Target, the molybdopterin synthase sulfur carrier subunit from Dothideomycetes: MQHLAQTTSEKELTSSSPAPMPGTMSSARAPPGHFTVLYFASASSYVKKTSETFEAPLPAAKLFDVLEKKYPGMKEKVLSSCALTVNLDYIDLEEDSGEGQLVLQPGDEVGVIPPVSSG

Starting design, a 71-residue minibinder: QPPYPLSPEQYRFFRRIRPRIREMLRELEREPAPAAVKRMFRDAFERNENDPDRVLTLTVELSRYLRRIRQ

Predicted starting complex, target first:
């Protein structure tokens, strides 16, 4: 009745924190040695996920190849028009072509942000 | 309160990118860009600030514009 009683006493307080949070899979953080990719809009629709984790380290320039291998057609259909963020910083892989060795590290967060399609 | 179902990670990302967009809007105000363009971006953000897909797309468009006028 200790910490869980605190939670149950708080069930009426605010959140519905009784969500399935058994201390695994519910973690937003990637497993050790991985980074997270967040998919937005049509990118999320294409892969049918909102997020996914991949093994780090990985050169950012290779991320698109990894995604294409897992989701055939993604480079042409989605990624060619997307912007990327790494830890909330917009990056341009073409601008860093000579330095396309930006390396995604464990715990990094990548955002795949397609443009809004014609509405 | 956003009317759309974001995952917790997506929602956290959306909340954290908004200050980034505001910073880019301030940068735009300091550039010698046409006043109509500055107003367009500002108005687009204000109109859509609670729509994550529109805000995120605005980030891309604004970032590309800033890069173009600086280079």
């Amino acid at each position: 009745m200790q910490h869980l009683a605190q939670t149950t006493s708080e069930k009426e307080l605010t959140s519905s924190s009784p969500a399935p949070m058994p201390g695994t899979m519910s973690s937003a953080r990637a497993p050790p040695g991985h980074f997270t990719v967040l998919y937005f809009a049509s990118a999320s629709s294409y892969v049918k996920k909102t997020s996914e984790t991949f093994e780090a380290p990985l050169p950012a320039a290779k991320l698109f190849d990894v995604l294409e291998k897992k989701y055939p057609g993604m480079k042409e259909k989605v990624l060619s028009s997307c912007a990327l963020t790494v830890n909330l910083d917009y990056i341009d892989l073409e601008e860093d072509s000579g330095e396309g060795q930006l390396v995604l590290q464990p715990g990094d967060e990548v955002g795949v942000i397609p443009p809004v399609s014609s509405g | 309160q956003p009317p759309y179902p974001l995952s917790p990670e997506q929602y956290r990302f959306f909340r954290r990118i908004r200050p980034r967009i505001r910073e880019m809007l301030r940068e735009l105000e300091r550039e010698p860009a046409p006043a109509a363009v500055k107003r367009m971006f500002r108005d687009a953000f204000e109109r859509n600030e609670n729509d994550p897909d529109r805000v995120l797309t605005l980030t891309v468009e604004l970032s590309r514009y800033l890069r173009r006028i600086r280079q």

The site combined a largely hydrophobic patch of target strands (Leu38, Phe40, Ala83 and Ile113) with loops carrying Leu88 to Tyr90 and Pro114 to Val116. The binder met it with helices 1 and 3. All structures and outcomes described here were computed, by predicting each complex and assessing its interface, and none was measured.

## Round 1: E9L, F13Y and R16L

In helix 1, Glu9 touched target Leu38 and Ser51, Phe13 lay on the hydrophobic patch, and Arg16 touched target Leu88 and paired with Glu109. Where E9L, F13Y and R16L were made, predicted affinity slipped, and the starting design remained the current lead.

The binder shifted, and Tyr13 hydrogen-bonded to target Thr85 and nearby backbone, while the leucines gave up the Ser51 hydrogen bond and Glu109 salt bridge. No single swap could be blamed.

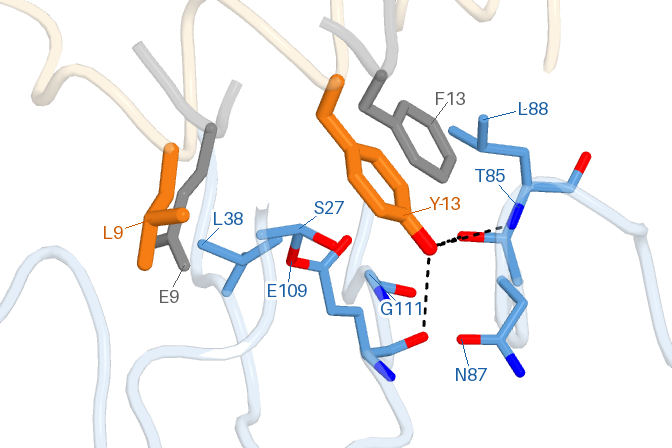
F13Y and E9L near target Leu38, Thr85 and Leu88, with old side chains in gray, new ones in orange and target residues in blue. Here and below, any dashes link polar atoms that lie close in one sampled model; only those that persist from model to model count as bonds in the text.

## Round 2: E9R

Binder Glu9 rested against target Leu38 and hydrogen-bonded to Ser51. With E9R applied, predicted binding was maintained, and the swap was not kept.

Arg9 hydrogen-bonded to target Thr36 and the Ala28 backbone and paired with Glu109, which lost its salt bridge to binder Arg16. Gains and losses may have cancelled.

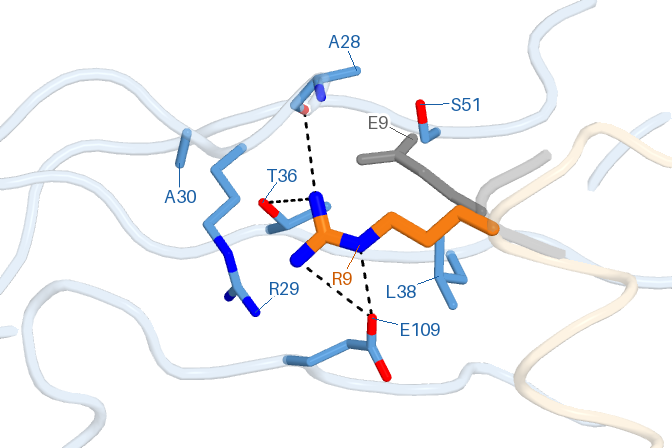
E9R among target Ala28, Thr36, Leu38, Ser51 and Glu109.

## Round 3: T57N

Thr57, in helix 3, lay against target Pro115 and Val116 and hydrogen-bonded to the Val116 backbone. T57N was expected to raise affinity greatly, and this variant became the current lead.

Asn57 kept those contacts and added a hydrogen bond to the backbone of target Pro114. A proline backbone can only accept such a bond, so the asparagine amide probably supplied a donor where the shorter threonine could not reach. Binder Arg64 also engaged target Tyr90.

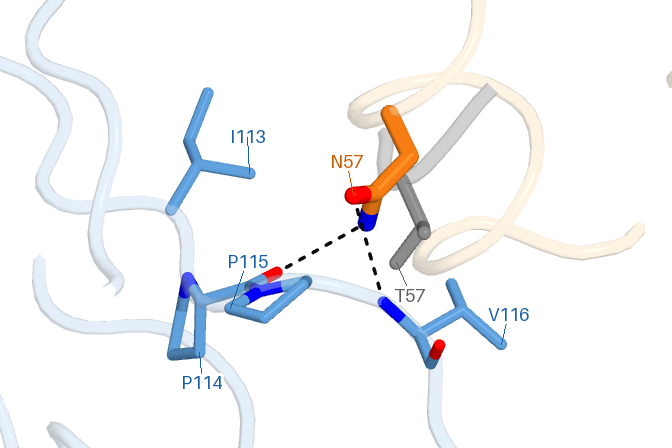
T57N beside target Pro114, Pro115 and Val116.

## Round 4: Q10L, L56Y and S63V

Binder Gln10 hydrogen-bonded to the target's Tyr39 backbone, Leu56 sat on target Phe40 and Ile113, and Ser63 touched target Tyr90. The Q10L, L56Y and S63V variant was predicted to bind far worse and was dropped.

The binder could no longer be placed reliably, leaving no new contacts to interpret. Losing the glutamine amide or crowding the patch with tyrosine might have contributed.

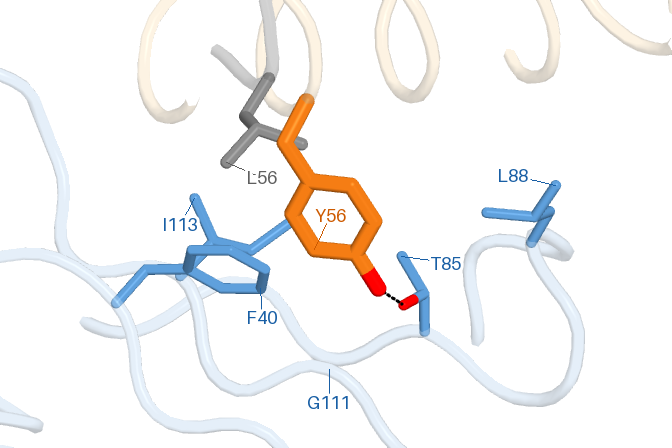
L56Y with target Phe40, Leu88 and Ile113.

## Round 5: R67W

Binder Arg67 lay along target Tyr90 and hydrogen-bonded to its backbone. Where R67W was made, modelled affinity fell steeply, so arginine stayed.

Trp67 found no lasting contact, and binder Arg64 lost its hydrogen bond to Tyr90. A flexible, polar side chain apparently suited this edge better than a rigid ring.

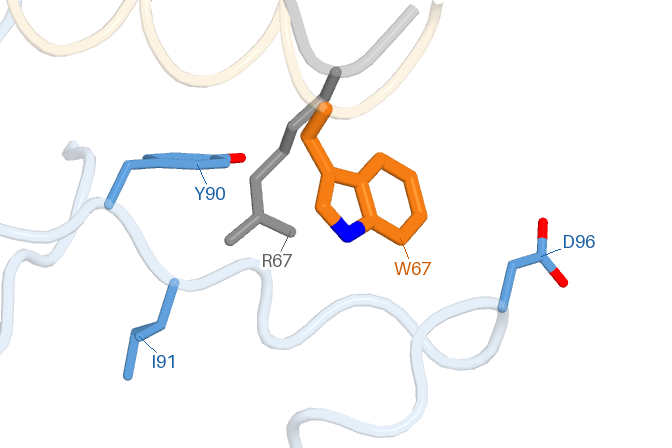
R67W near target Tyr90, Ile91 and Asp96.

## Round 6: N57E

Binder Asn57 hydrogen-bonded to the backbone of target Pro114 and Val116. With N57E applied, computed binding was reduced, and the current lead stood.

Glu57 still touched target Pro115 and Val116, but the hydrogen bonds vanished and the binder shifted. A likely cause was that a carboxylate cannot donate to a backbone carbonyl.

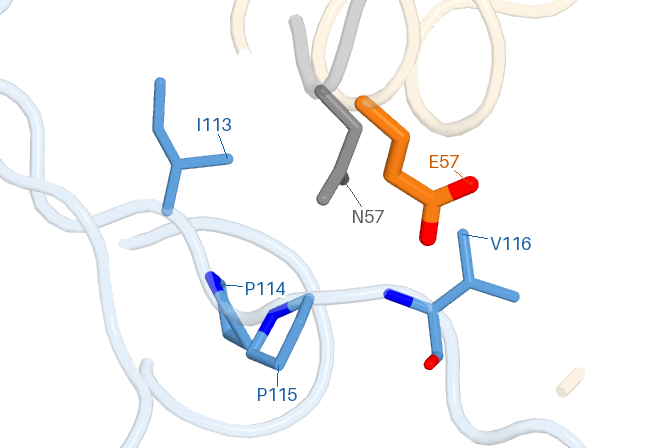
N57E alongside target Pro114 to Val116.

## Round 7: R16K

Binder Arg16 leaned on target Leu88 and formed a salt bridge with Glu109. R16K was expected to lower affinity and was set aside.

Lys16 retained both interactions, although binder Ser63 lost touch with target Tyr90. The contacts at position 16 did not explain the decline.

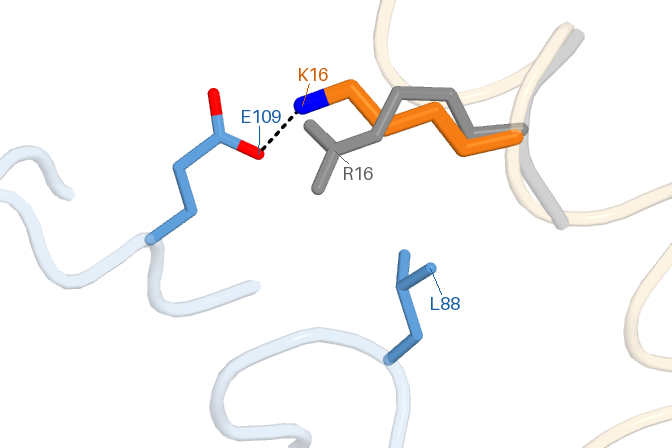
R16K with target Leu88 and Glu109.

## Round 8: L56R

Binder Leu56 covered target Phe40 and Ile113. The L56R variant bound worse in the prediction, and leucine was retained.

Arg56 reached the same residues, probably at the cost of holding a charge against a nonpolar surface. Farther along the helix, Arg67 gained a salt bridge to target Asp96, but some contacts with target Tyr90 were lost.

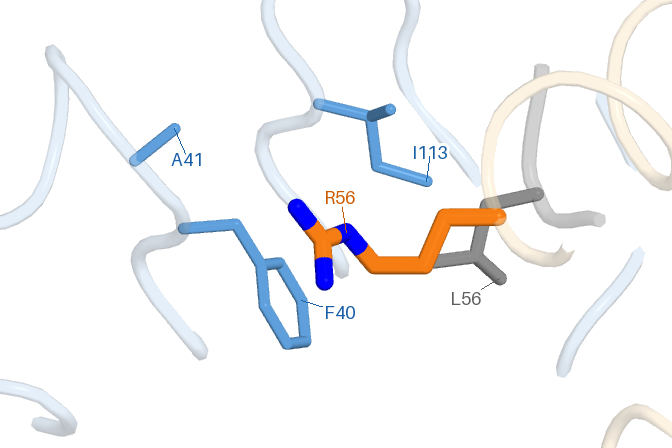
L56R near target Phe40, Ala41 and Ile113.

## Round 9: P3S, E9Q and Y11W

Binder Glu9 hydrogen-bonded to target Ser51, whereas Pro3 and Tyr11 had no persistent partner on the target. Where P3S, E9Q and Y11W were made, predicted affinity climbed, and all three entered the current lead.

Gln9 kept the hydrogen bond and also touched target Leu38, while binder Phe13 gained contact with target Gly111. Ser3 and Trp11 stayed off the interface. A neutral amide may sit more comfortably beside leucine than a charge does, but E9Q was not tested alone, so the gain belonged to the group.

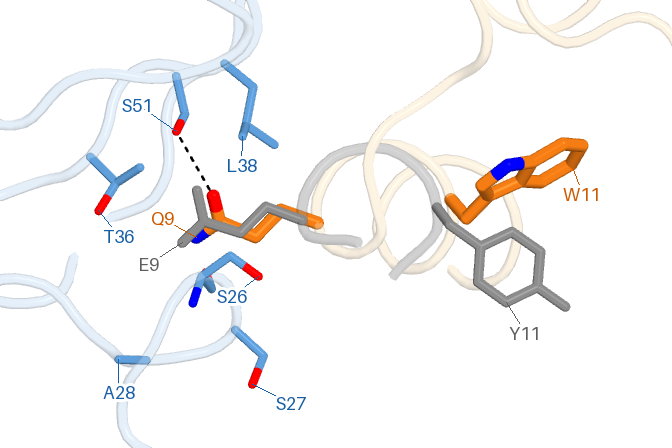
E9Q and Y11W with target Thr36, Leu38 and Ser51.

## Round 10: R16Y

Binder Arg16 still contacted target Leu88 and Glu109. With R16Y applied, modelled binding was sharply reduced, and the swap was discarded.

Tyr16 touched Leu88 but could not form the salt bridge. Since lysine had kept that bridge and also fallen short, arginine's reach or shape may have mattered along with its charge.

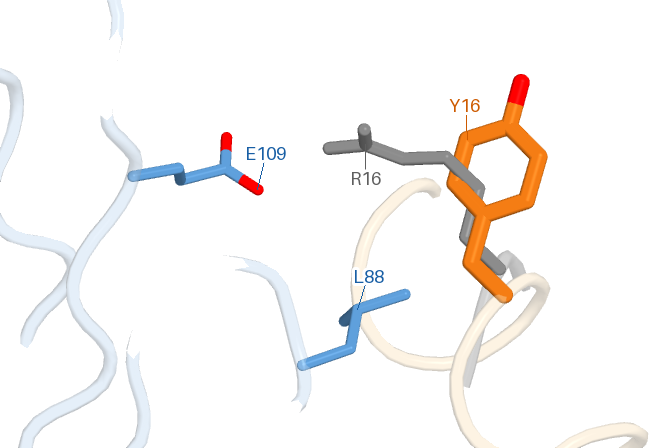
R16Y beside target Leu88 and Glu109.

## Round 11: Q9R, L56M and N57H

Binder Gln9 met target Leu38 and Ser51, Leu56 met target Phe40 and Ile113, and Asn57 held the target backbone at Pro114 and Val116. Together, Q9R, L56M and N57H were expected to lower affinity greatly, and none was kept.

Arg9 repeated its round 2 contacts and Met56 preserved those of leucine, but His57 merely touched Val116. The lost backbone hydrogen bonds were a plausible cause, though the effects were not separated.

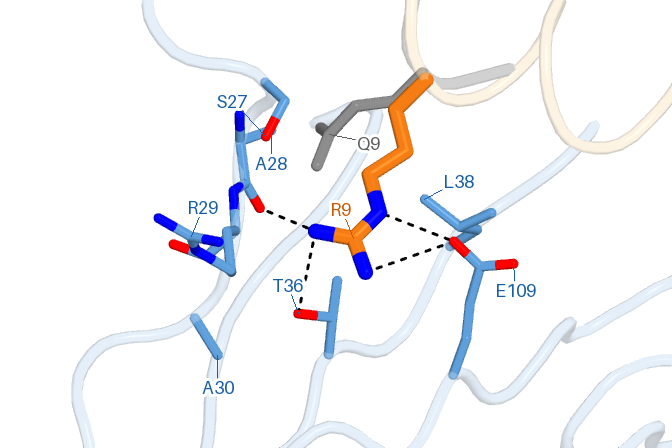
Q9R near target Ala28, Thr36, Leu38 and Glu109, with the old binder superimposed on the new pose.

## Round 12: N57T

N57T restored the starting residue where binder Asn57 bonded to target Pro114 and Val116. This variant was predicted to bind far worse, so asparagine remained.

Thr57 kept the Val116 hydrogen bond but not the one to Pro114. The reversal mirrored round 3 in a new background, strengthening the inference that reaching Pro114 mattered.

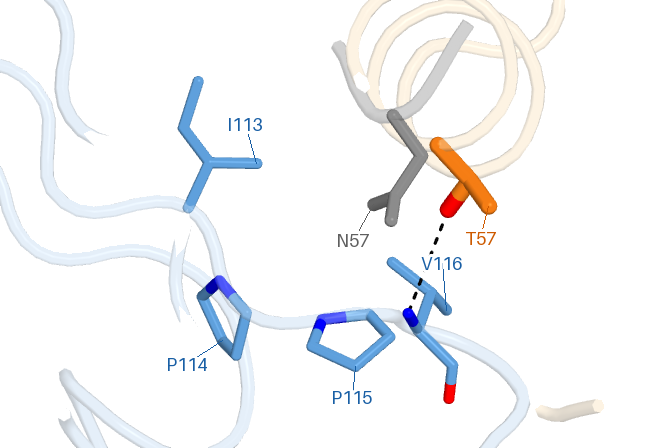
N57T next to target Pro114, Pro115 and Val116.

## Round 13: T59H

Thr59, in helix 3, made no consistent contact with the target. Where T59H was made, computed affinity rose, and the variant became the current lead.

His59 hydrogen-bonded to the backbone of target Leu88 and rested against Asp89. The longer, polar side chain probably spanned a gap that threonine had left open. Elsewhere, binder Arg67 gained a salt bridge to target Asp96, while binder Arg16 lost its bridge to target Glu109.

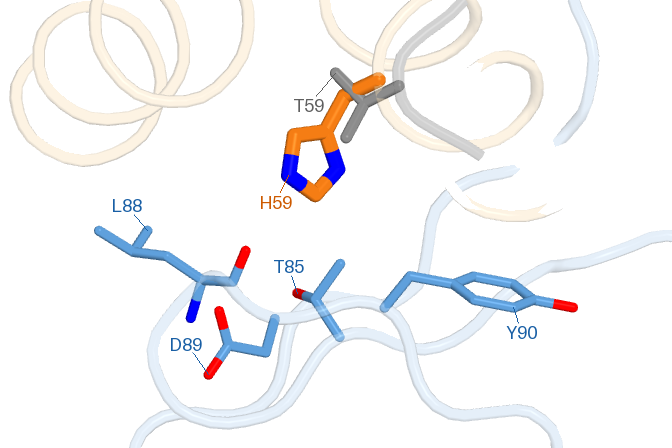
T59H among target Thr85, Leu88, Asp89 and Tyr90.

## Round 14: R54Y

Arg54, in helix 3, only grazed target Val116 and Gly119. With R54Y applied, predicted binding was essentially maintained, and the current lead was unchanged.

Tyr54 just brushed Val116, and binder Arg16 regained its salt bridge. Position 54 seemed too peripheral to make much difference.

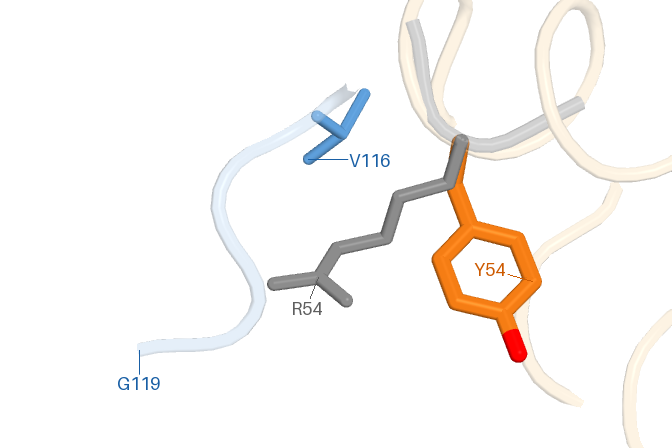
R54Y with target Val116 and Gly119.

## Round 15: R64P

Binder Arg64 lay against target Tyr90 and hydrogen-bonded to it. R64P was expected to leave affinity about intact and was not adopted.

Pro64 touched Tyr90 without the hydrogen bond, and binder Val60 and Arg67 lost some packing. Proline also tends to disturb helices, so the contacts left this tolerance unexplained.

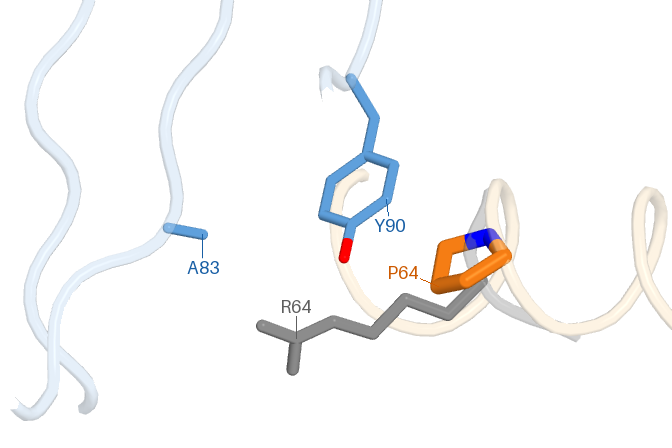
R64P near target Ala83 and Tyr90.

## Round 16: V60D

Binder Val60 nestled among target Ala83, Tyr90 and Ile113. The V60D variant bound far worse in the model and was rejected.

Asp60 stayed against Ala83 and Tyr90 but lost Ile113. Stripping water from a carboxylate is costly, and this hydrophobic spot probably offered little in return.

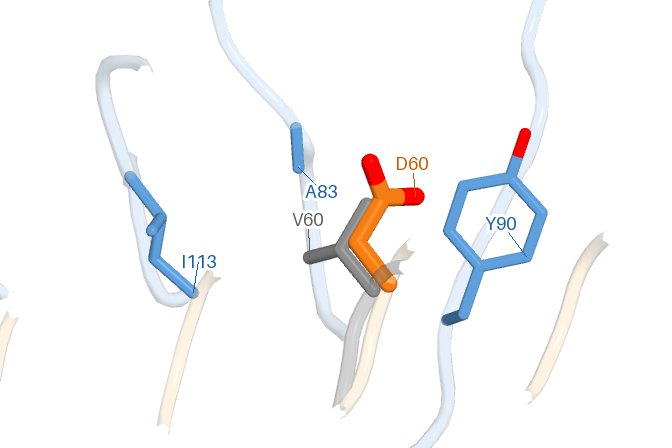
V60D among target Ala83, Tyr90 and Ile113.

## Round 17: R20D

Arg20, in helix 1, touched target Leu88 and formed a salt bridge with Asp89. Where R20D was made, predicted affinity slipped, so arginine was kept.

Asp20 scarcely reached Leu88, and the bridge disappeared, as did that between binder Arg67 and target Asp96. Reversing the charge likely turned attraction to Asp89 into repulsion.

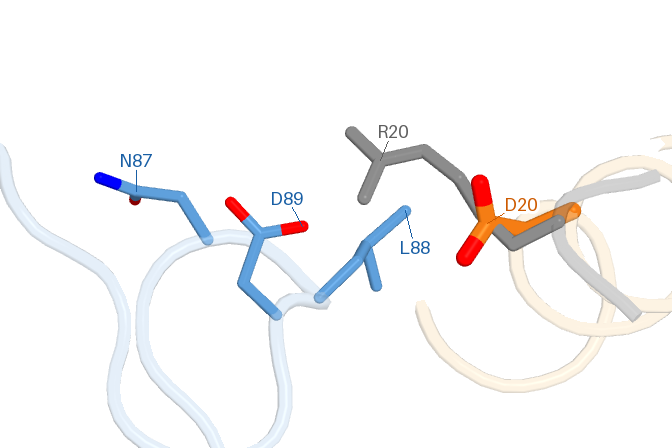
R20D beside target Asn87, Leu88 and Asp89.

## Round 18: Q9Y, R16K and N57D

Binder Gln9 contacted target Leu38 and Ser51, Arg16 touched target Leu88, and Asn57 bonded to target Pro114 and Val116. With Q9Y, R16K and N57D applied, computed binding was greatly reduced, and the current lead stood.

Tyr9 lost the Ser51 hydrogen bond, Lys16 still touched Leu88, and Asp57 met Val116 without bonding to the backbone. Aspartate resembles asparagine in shape but lacks its donor, which fitted the earlier results, although the other swaps may have shared the cost.

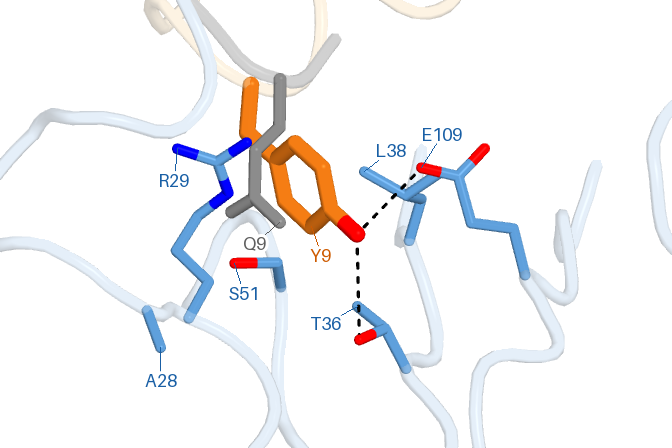
Q9Y near target Thr36, Leu38 and Ser51.

## Round 19: P2N, R54F and H59F

Binder Pro2 had no regular target contact, Arg54 skimmed target Val116 and Gly119, and His59 engaged target Leu88 and Asp89. P2N, R54F and H59F were expected to lower affinity and were not carried forward.

Neither Asn2 nor Phe54 settled against the target. Phe59 lay on target Thr85 and Tyr90, but its ring could not hydrogen-bond to the Leu88 backbone. That loss was a reasonable suspect, though it was not isolated.

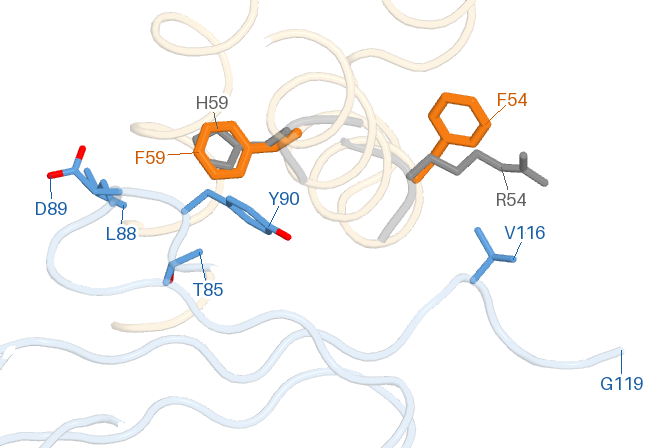
H59F and R54F with target Thr85, Leu88, Asp89, Tyr90 and Val116.

## The resulting design

The best design overall came from round 13: QPSYPLSPQQWRFFRRIRPRIREMLRELEREPAPAAVKRMFRDAFERNENDPDRVLNLHVELSRYLRRIRQ

It carried P3S, E9Q, Y11W, T57N and T59H. Its interface was modelled with confidence, and it was predicted to bind far better than the starting design.

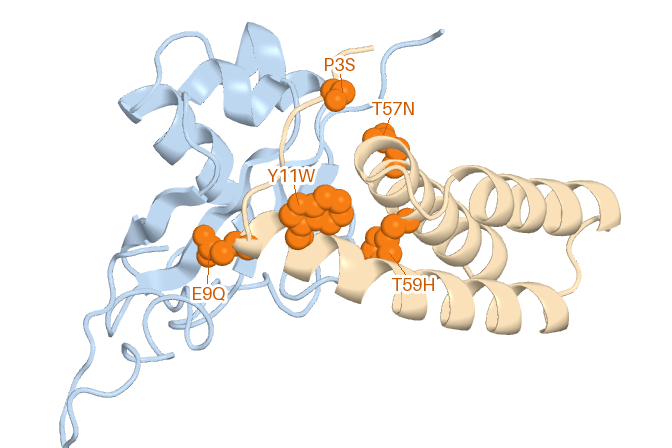
The whole final complex, with the target in pale blue, the binder in pale orange and side chains that differ from the start as orange spheres.

For this target, the predictions favored a nonpolar center, with binder Phe13, Leu56 and Val60 covering target Leu38, Phe40, Ala83 and Ile113. Around it, they favored polar side chains able to reach the backbone of the target's loops: above all asparagine at binder position 57, for Pro114 and Val116, and then histidine at 59, for Leu88. Arginine was preferred at binder positions 16, 20 and 67, near the target's Leu88 to Tyr90 loop and its acidic surroundings. Binder Gln9 and Gln10 supplied further hydrogen bonds, though their individual worth was not established, while positions 54 and 64 tolerated the single swaps tried.

The predictions argued against charge at binder positions 56 and 60, acidic side chains at 20 and 57, a return to threonine at 57, and aromatic rings in place of the arginines at 16 and 67.